User: The target is a DUF3297 family protein from unclassified Polaromonas, with this sequence: MNEATPTPTPTPFPPLPDRLSIDPRSPHHIAAVFEHDVGIRLNDKERLDVGEYCISEGWVKVPAGKTLDRKGNPLMIKLKGKVEAFYR
The binder is a nanobody, and its starting sequence is: EVQLVESGGGLVQAGGSLRLSCAASGSIFYGALVGWYRQAPGKQRVVVASISGFGSTKYSNSVKGRFTISRDNAKNTVYLQMNSLKPEDTAVYYCWLKYTRDIEYWGQGTQVTVSS

The two are predicted to dock like this:
Amino acid sequence: MNEATPTPTPTPFPPLPDRLSIDPRSPHHIAAVFEHDVGIRLNDKERLDVGEYCISEGWVKVPAGKTLDRKGNPLMIKLKGKVEAFYR
Amino acid sequence: EVQLVESGGGLVQAGGSLRLSCAASGSIFYGALVGWYRQAPGKQRVVVASISGFGSTKYSNSVKGRFTISRDNAKNTVYLQMNSLKPEDTAVYYCWLKYTRDIEYWGQGTQVTVSS
Repeated sequence: MNEATPTPTPTPFPPLPDRLSIDPRSPHHIAAVFEHDVGIRLNDKERLDVGEYCISEGWVKVPAGKTLDRKGNPLMIKLKGKVEAFYR
Repeated sequence: EVQLVESGGGLVQAGGSLRLSCAASGSIFYGALVGWYRQAPGKQRVVVASISGFGSTKYSNSVKGRFTISRDNAKNTVYLQMNSLKPEDTAVYYCWLKYTRDIEYWGQGTQVTVSS
């Protein structure tokens, strides 16, 4: 037994999923991804206010509006467009 | 309504380290941007570091390489690890959370004093 068998290259960052949420209670939350810095573009322009994205459906959710809901959370709205996610 | 409570400030010698914490009463994962500002006596409040919901960070030039911002959405907390502190870092440090252009919150501040 020795190290002659090639050690598998460590897997780099996990693949970015088609849909991802920063909400830890969402079924679309993947904690391993959030060990890294993720960037989101909508229509080729980076946005820093994204809470969830879906590439195949072509939307991002962002907080919007001037008031909070009854639970103290901002209104989240979908913005449609070309969505890209990337690791920094 | 979100409340932000800073902790971890204090007196430290130059070259030392401090870790600031900011606990939010609401969920910071709705925050578009969270960060830290500081205000030295007689000066305006200026940005130190910020982090987006997906973890994109920005730092002022004066703290790059010395300070690290992070967030823990499950604990509704943002952190600022401050290393290699200098007397010029002496200031009141304010936690800041922006949900929207029109909805943002500030903490009451925590004093950081770096002695030479």
Where does the nanobody sit, and what holds it there?

Advisor: Numbering counts along each chain. F54 in CDR2 is the centerpiece: it fills a greasy patch of the target made by L20, I22, F34, V38, I40, V50, G51 and Y53, and shares a backbone-to-backbone H-bond with target V38. Nearby, S56 H-bonds to target R88, while L33 and S52 rest on target L48. CDR3 covers another stretch: Y99 meets target L68 and P74, T100 meets P63, A64 and G65, D102 lies against K66, and I103 spans K66, T67 and L68. In CDR1, Y30 leans on target N73. None of this comes from the bench: structures and binding effects alike are computed by a model, not measured.

User: Take the double mutant G55H + T57K, both in CDR2. What do the old residues do?

Advisor: Very little. G55 only grazes target D37 and V38, and T57 only grazes D37. The pair scores above the start and becomes the incumbent. The H55 side chain H-bonds to the backbone of target F34, and K57 makes a backbone H-bond to D37. A likely contributor is lysine's positive charge near acidic D37, though the two mutations are not separated. CDR1 also shifts: F29 now reaches target P63, P74 and M76, while Y30 leaves N73.

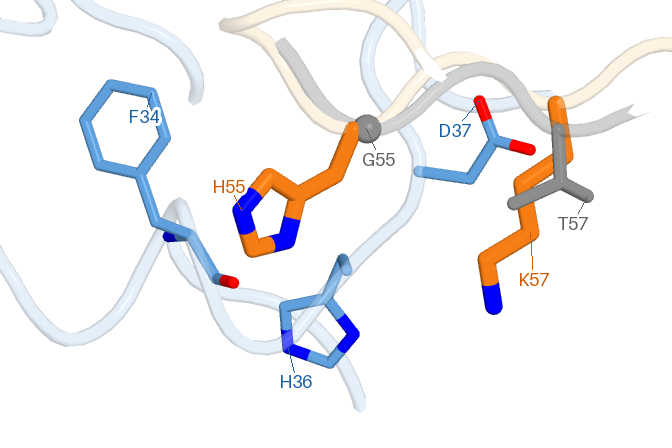
Close-up of G55H and T57K, with old side chains in gray, new ones in orange and target residues F34, H36 and D37 in blue. Throughout, dashed lines are the polar contacts of just the one model drawn; the discussion ignores those that don't recur across predictions.

User: Next, H55G + I103L. That removes the histidine, with its H-bond to the backbone of target F34, and changes a CDR3 residue lying on target K66, T67 and L68.

Advisor: Computed binding goes up again, so the incumbent now has G55, K57 and L103. G55 is back to grazing D37 and V38, and L103 covers the same three target residues as isoleucine did. The histidine's H-bond is evidently dispensable in this pairing, but the contacts don't show where the gain comes from. Around the mutations, Y30 picks up target M76 and Y99 picks up P63 and P74, as F29 lets go of its three contacts.

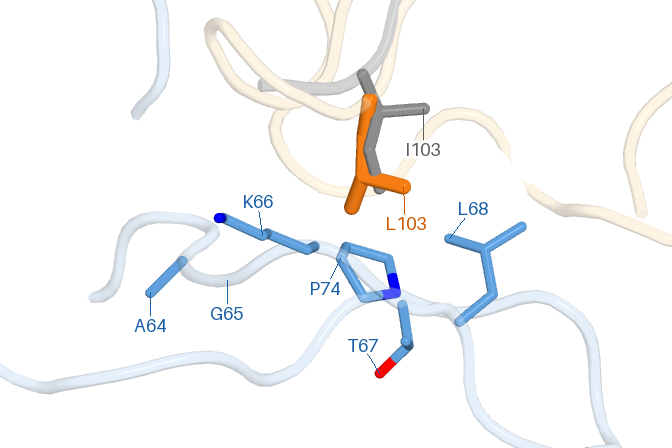
Close-up of I103L, showing target residues A64, G65, K66, T67, L68 and P74.

User: Now CDR1, with S27G + G31Y. What is there beforehand?

Advisor: The S27 side chain H-bonds to the backbone of target G72. G31 has only marginal contact with the target, near I22, D49, V50, G51 and P63. The double mutant is favored by the calculation and becomes the incumbent, adding G27 and Y31. Y31 now covers target I22, G51, P74 and M76, and I28 gains a backbone-to-backbone H-bond with G72 plus packing on G72 and N73. A large aromatic ring where glycine offered no side chain is the plausible source of the gain, which outweighs the lost serine H-bond.

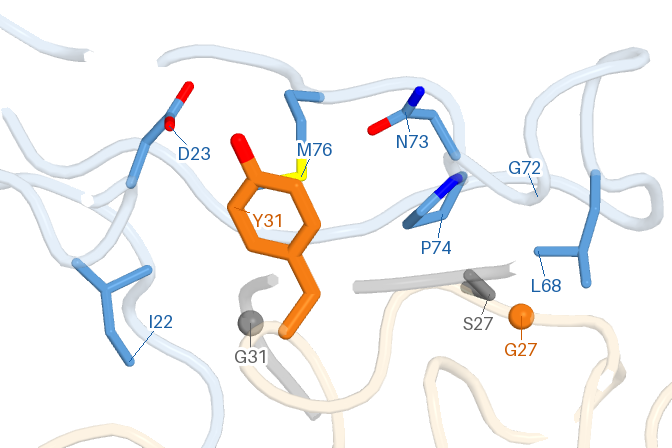
Close-up of S27G and G31Y, showing target residues I22, D23, L68, G72, N73, P74 and M76.

User: What about Y31→P together with S56→T? S56 now makes a backbone H-bond to target D37 and H-bonds to E46 and R88.

Advisor: And Y31 has the four contacts just described. This mutant scores far below the incumbent, which stays. P31 touches only target M76. T56 keeps an H-bond to R88 and packs on R88 and L48, but loses D37 and E46. Proline has no aromatic ring to cover the surface tyrosine covered, which probably accounts for part of the loss. The contacts of I28 with G72, L33 with L48 and K57 with D37 disappear too.

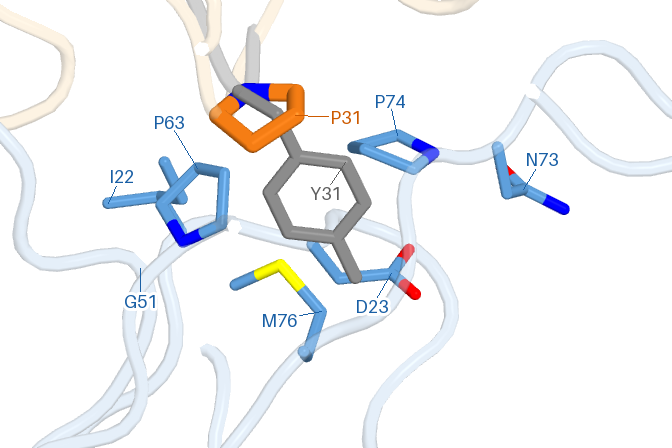
Close-up of Y31P, showing target residues I22, D23, G51, P63, N73, P74 and M76.

User: Try F54→V + Y105→F. F54 fills the greasy patch, so what does Y105 do?

Advisor: Y105, in CDR3, just grazes target L68. The pair is computed to be unfavorable, by a clear but not drastic margin, and the incumbent is kept. V54 reaches only target I22, F34 and V38, and its backbone H-bond with V38 is gone; F105 has no lasting contact. Valine is probably too small to fill the space a phenylalanine ring occupies.

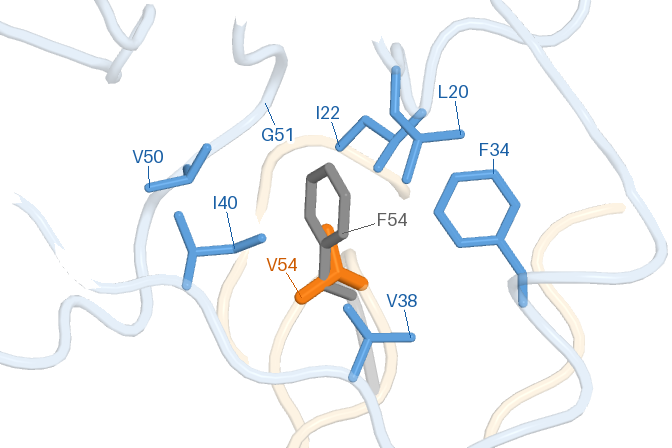
Close-up of F54V, showing target residues L20, I22, F34, V38, I40, V50 and G51.

User: Y31→F + L33→P, then. Y31 covers target I22, G51, P74 and M76, and L33 sits on L48.

Advisor: This one is predicted to destabilize the complex strongly, so the incumbent holds. F31 moves to target P63 and P74, while P33 touches L48 and D49. Y99 and T100 find new contacts, at G72 and P74, yet I28 loses its H-bond and packing at G72, and K57 its backbone H-bond to D37. Proline restricts the backbone and may disturb CDR1, but the two mutations can't be told apart here.

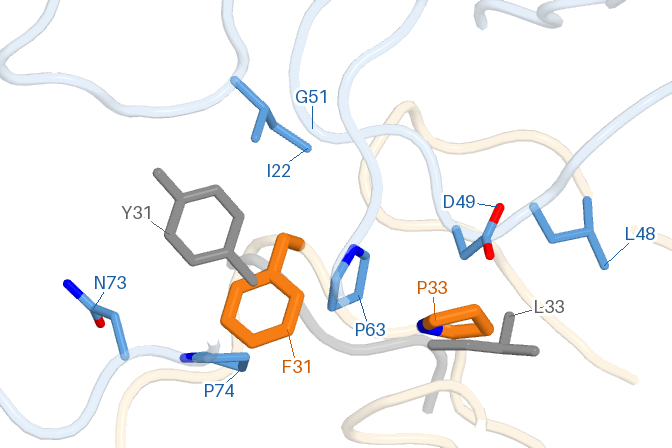
Close-up of Y31F and L33P, showing target residues I22, L48, D49, G51, P63, N73 and P74.

User: Consider G27→Y + D102→N. What are the old contacts?

Advisor: G27 skims target L68 and G72; D102 lies against target K66. The calculation disfavors the mutant heavily, and the incumbent stands. Y27 packs on target R25 and N73, but its neighbor I28 loses every contact with G72 and N73. N102 holds nothing steadily. Asparagine lacks the negative charge that suits a lysine, a likely part of the cost, alongside the crowding that a bulky residue 27 may cause.

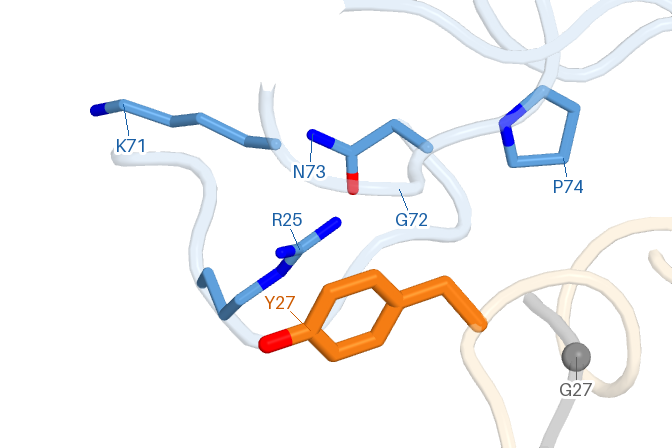
Close-up of G27Y, with the old binder laid onto the new pose and target residues R25, K71, G72, N73 and P74 shown.

User: Back to CDR2 with S52→I + F54→K. S52 rests on target L48, and F54 is in its greasy patch.

Advisor: Computed binding goes down sharply, and the incumbent is unchanged. The model doesn't settle on a reliable placement for this mutant, so there are no new contacts to read. A charged lysine is a poor match for a greasy patch, which is the simplest explanation, though S52I could contribute.

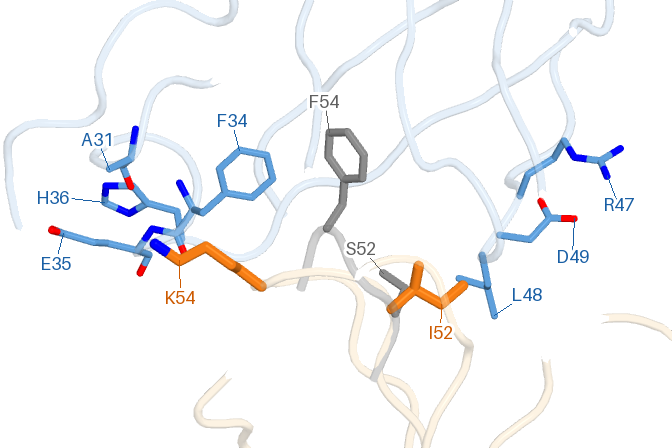
Close-up of S52I and F54K, with the mutant laid onto the earlier design's pose and target residues A31, F34, E35, H36, R47, L48 and D49 shown.

User: And S56→V + L103→Q? That touches the H-bonds to target D37, E46 and R88, and the leucine on K66, T67 and L68.

Advisor: The double mutant scores far below the incumbent, which is retained. V56 packs on target L48 and R88 but makes none of the serine's H-bonds. Q103 H-bonds through its side chain to the backbone of T67 and still touches K66 and T67, but leaves L68. Swapping a greasy side chain for a polar one beside L68 is a plausible cost. K57 also drops its H-bond to D37.

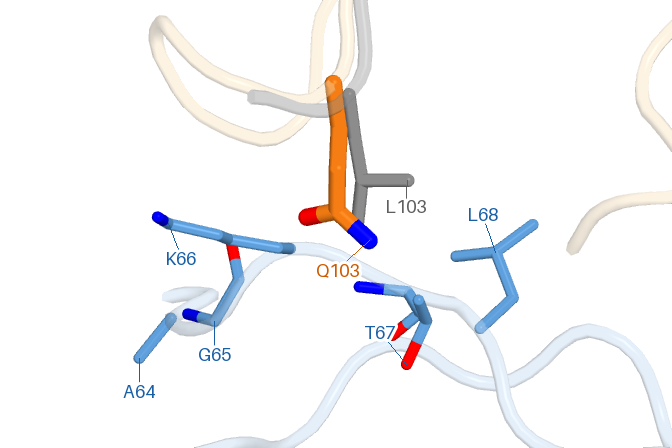
Close-up of L103Q, showing target residues A64, G65, K66, T67 and L68.

User: F54→I + S56→N changes the same CDR2 stretch. How does it fare?

Advisor: The old pair supplies the greasy anchor plus the H-bonds to target D37, E46 and R88. Replacing both is computed to be highly unfavorable; the incumbent remains. I54 keeps only target F34, V38 and I40, without the backbone H-bond to V38. N56 H-bonds to D37 and packs on L48, but gives up E46 and R88. As with valine, an aliphatic side chain likely fills the patch less completely than an aromatic ring.

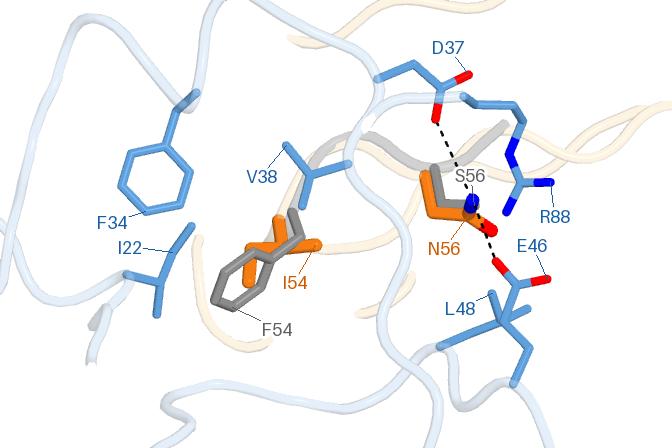
Close-up of F54I and S56N, showing target residues I22, F34, D37, V38, E46, L48 and R88.

User: What of Y31→F + K57→T? K57 makes a backbone H-bond to target D37.

Advisor: Y31, again, covers I22, G51, P74 and M76 of the target. The mutant is disfavored by the calculation, plainly though not severely, and isn't carried forward. F31 keeps all of those but G51, and T57 still H-bonds to D37. With contacts so similar, the loss of lysine's positive charge near D37 is one candidate; loss of the tyrosine hydroxyl is another.

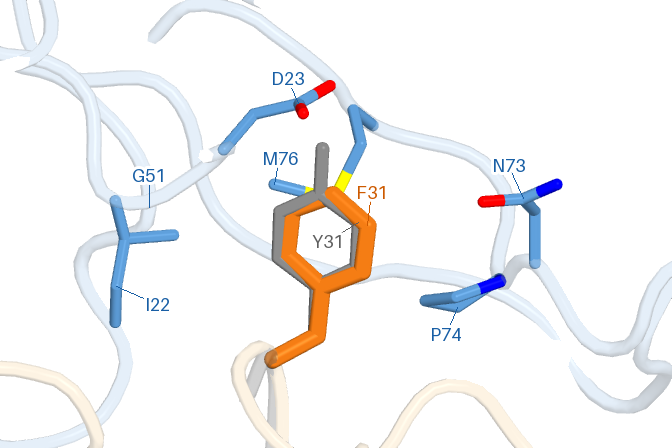
Close-up of Y31F, showing target residues I22, D23, G51, N73, P74 and M76.

User: In CDR3, T100→K + L103→I. What does T100 hold?

Advisor: It packs on target P63 and A64, and its side chain H-bonds to the backbone of G65. L103 covers K66, T67 and L68. The pair is predicted to destabilize the complex by a wide margin, leaving the incumbent in place. K100 H-bonds to the backbone of P63 and packs on P63, G65 and K66; I103 keeps only K66. Putting a second positive charge against target K66 is probably unhelpful. CDR1 loosens as well: I28 leaves G72 and N73, and Y30 loses an H-bond to D23.

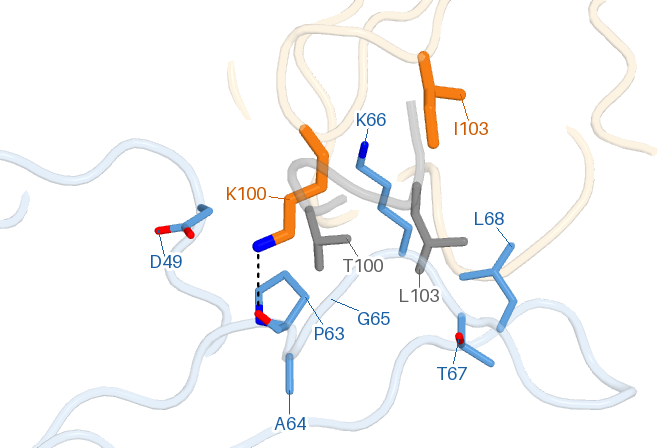
Close-up of T100K and L103I, showing target residues D49, P63, A64, G65, K66, T67 and L68.

User: Then I28→L + Y30→F, both in CDR1?

Advisor: I28 has its backbone-to-backbone H-bond with target G72 and packs on G72 and N73. Y30 packs on I22, D23 and P24 and H-bonds to D23. Together the mutations score below the incumbent, by a moderate step, so it stays. L28 keeps the backbone H-bond and N73 but not the packing on G72. F30 keeps its packing yet, without a hydroxyl, cannot make the H-bond to D23, a likely part of the loss. S56 and K57 also lose their backbone H-bonds to D37.

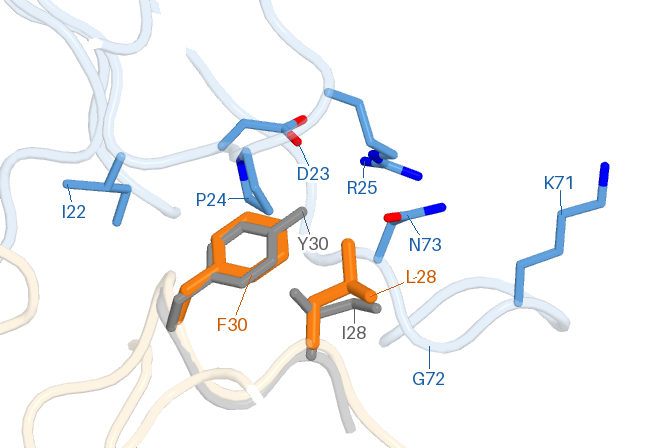
Close-up of I28L and Y30F, showing target residues I22, D23, P24, R25, K71, G72 and N73.

User: I28→Y + L33→F puts aromatics at both positions. What follows?

Advisor: The residues replaced are the isoleucine on target G72 and N73 and the leucine on L48. Computed binding falls a long way, and the incumbent persists. Y28 merely skims K71, G72 and N73, with no backbone H-bond, while F33 still sits on L48. Tyrosine may simply be too bulky at position 28. Y31 gains an H-bond to D23, but Y30 loses its own.

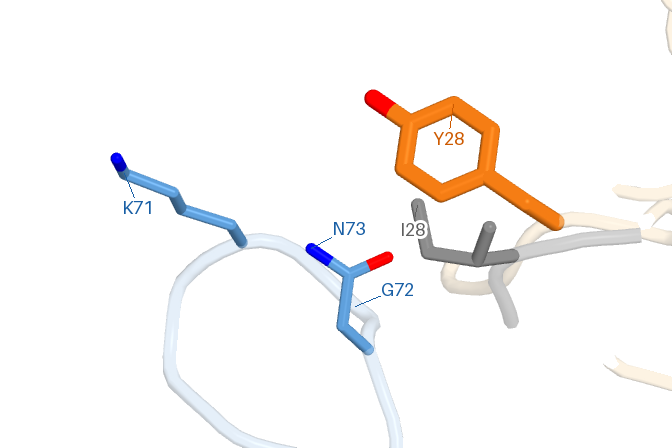
Close-up of I28Y, showing target residues K71, G72 and N73.

User: How about I28→L + S52→N, with S52 packing on target L48?

Advisor: I28 again brings its H-bond and packing at G72 and N73. The calculation strongly disfavors this pair, and the incumbent is kept. L28 retains the backbone H-bond and N73; N52 packs on L48 and adds a side-chain H-bond to its backbone. Nearby, L33 loses L48 and S56 loses E46. Those losses look too modest to explain so large a drop, so the cause stays open.

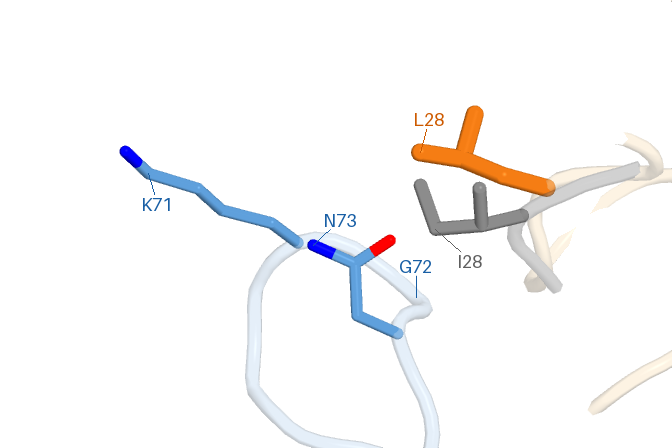
Close-up of I28L, showing target residues K71, G72 and N73.

User: And I28→V + S56→A, which trims both side chains?

Advisor: At stake are the isoleucine's contacts with target G72 and N73 and the serine's H-bonds to D37, E46 and R88. The mutant scores level with the incumbent, which is therefore left as it is. V28 reproduces every isoleucine contact. A56 keeps the backbone H-bond to D37 but loses E46 and R88, suggesting that those two H-bonds add little net computed binding.

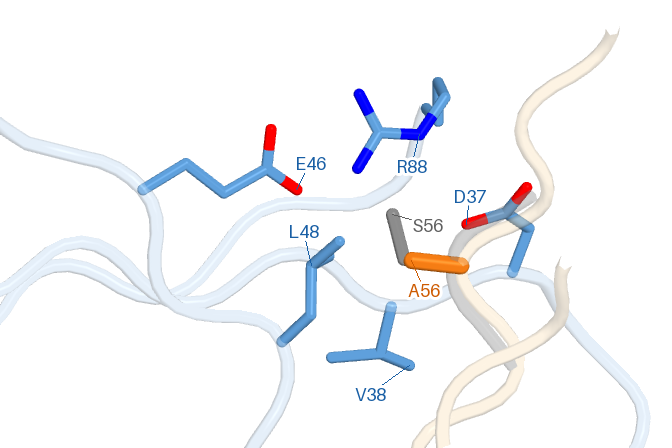
Close-up of S56A, showing target residues D37, V38, E46, L48 and R88.

User: Next is I28→N + T100→I, one polar swap and one greasy one.

Advisor: I28 is the residue on target G72 and N73; T100 packs on P63 and A64 and H-bonds to the backbone of G65. The pair is computed to be very unfavorable, and the incumbent is not replaced. N28 keeps the backbone H-bond and adds one to N73, but no longer packs on G72. I100 still packs on P63 and A64, yet has no hydroxyl to H-bond with G65, which may be part of the cost. K57 loses D37 too.

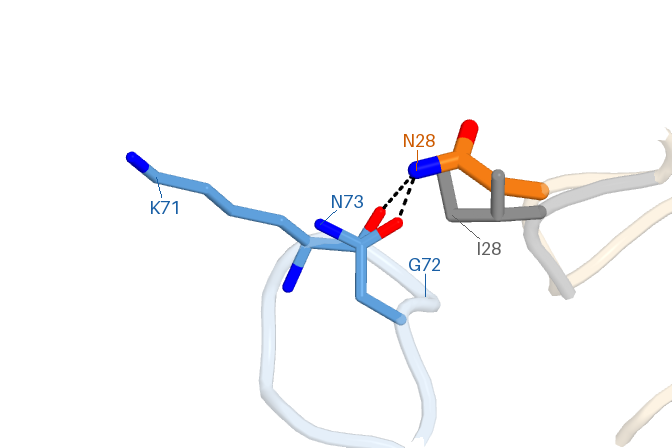
Close-up of I28N, showing target residues K71, G72 and N73.

User: Y31→F + A32→N. Does A32 touch the target at all?

Advisor: Not steadily; Y31 does, at I22, G51, P74 and M76. The mutant lands far below the incumbent, which stands. F31 keeps only I22, and N32 makes no lasting contact, so any effect of asparagine would be indirect. I28 loses G72 and K57 loses D37, despite new contacts from Y99, T100 and R101. The contacts don't say which mutation is responsible.

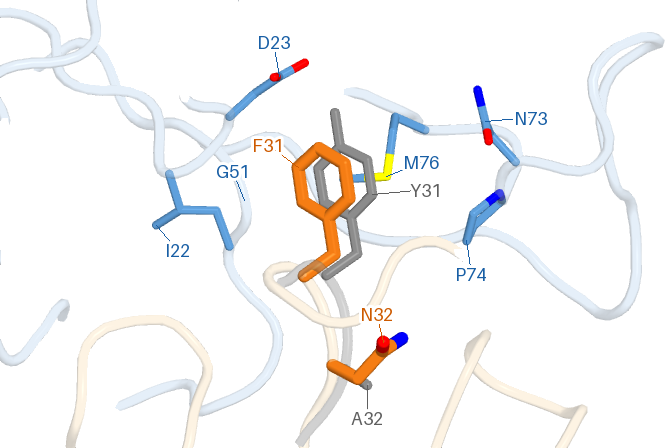
Close-up of Y31F and A32N, showing target residues I22, D23, G51, N73, P74 and M76.

User: So which design is the overall best?

Advisor: The incumbent set by S27G + G31Y. It differs from the start by S27G, G31Y, T57K and I103L, and its computed binding is far better. The final sequence is: EVQLVESGGGLVQAGGSLRLSCAASGGIFYYALVGWYRQAPGKQRVVVASISGFGSKKYSNSVKGRFTISRDNAKNTVYLQMNSLKPEDTAVYYCWLKYTRDLEYWGQGTQVTVSS

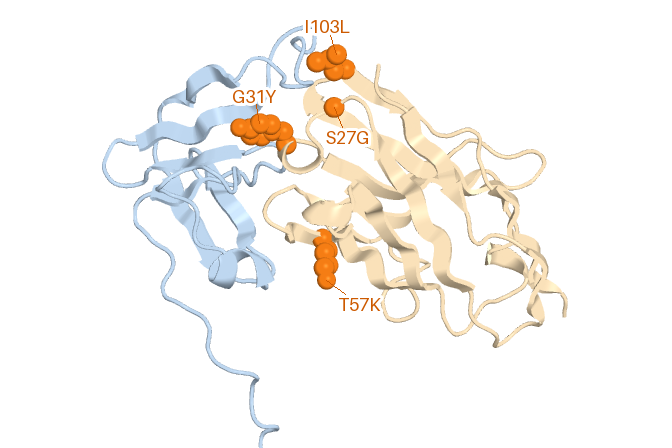
The whole final complex, with the target in pale blue, the binder in pale orange and the side chains that differ from the start as orange spheres.

User: What does this target want from a binder?

Advisor: The predictions favor a large aromatic at 54, in the greasy patch around target F34 and V38: valine, isoleucine and lysine all appear in losing pairs. Tyrosine at 31 is favored over I22, G51, P74 and M76; proline and phenylalanine fare worse there, always with a partner mutation. At 28, isoleucine or valine suits G72 and N73, whereas leucine, tyrosine and asparagine occur only in losing pairs. Y30 adds an H-bond to D23.

Around acidic D37, lysine at 57 looks useful, and a small residue at 56 is enough, since alanine matches serine when paired with I28V. Glycine at 55 suffices. L33 and S52 sit on L48, and no replacement tried at either helps. In CDR3, the predictions favor threonine at 100 for G65, aspartate at 102 for K66, and leucine at 103 for K66, T67 and L68, though isoleucine there makes the same contacts in the start.

What to avoid is charge in the greasy patch, proline in CDR1, bulk at 27 and extra positive charge near K66. Because every mutant here is a double, each of these is a lead to test singly, not a settled rule.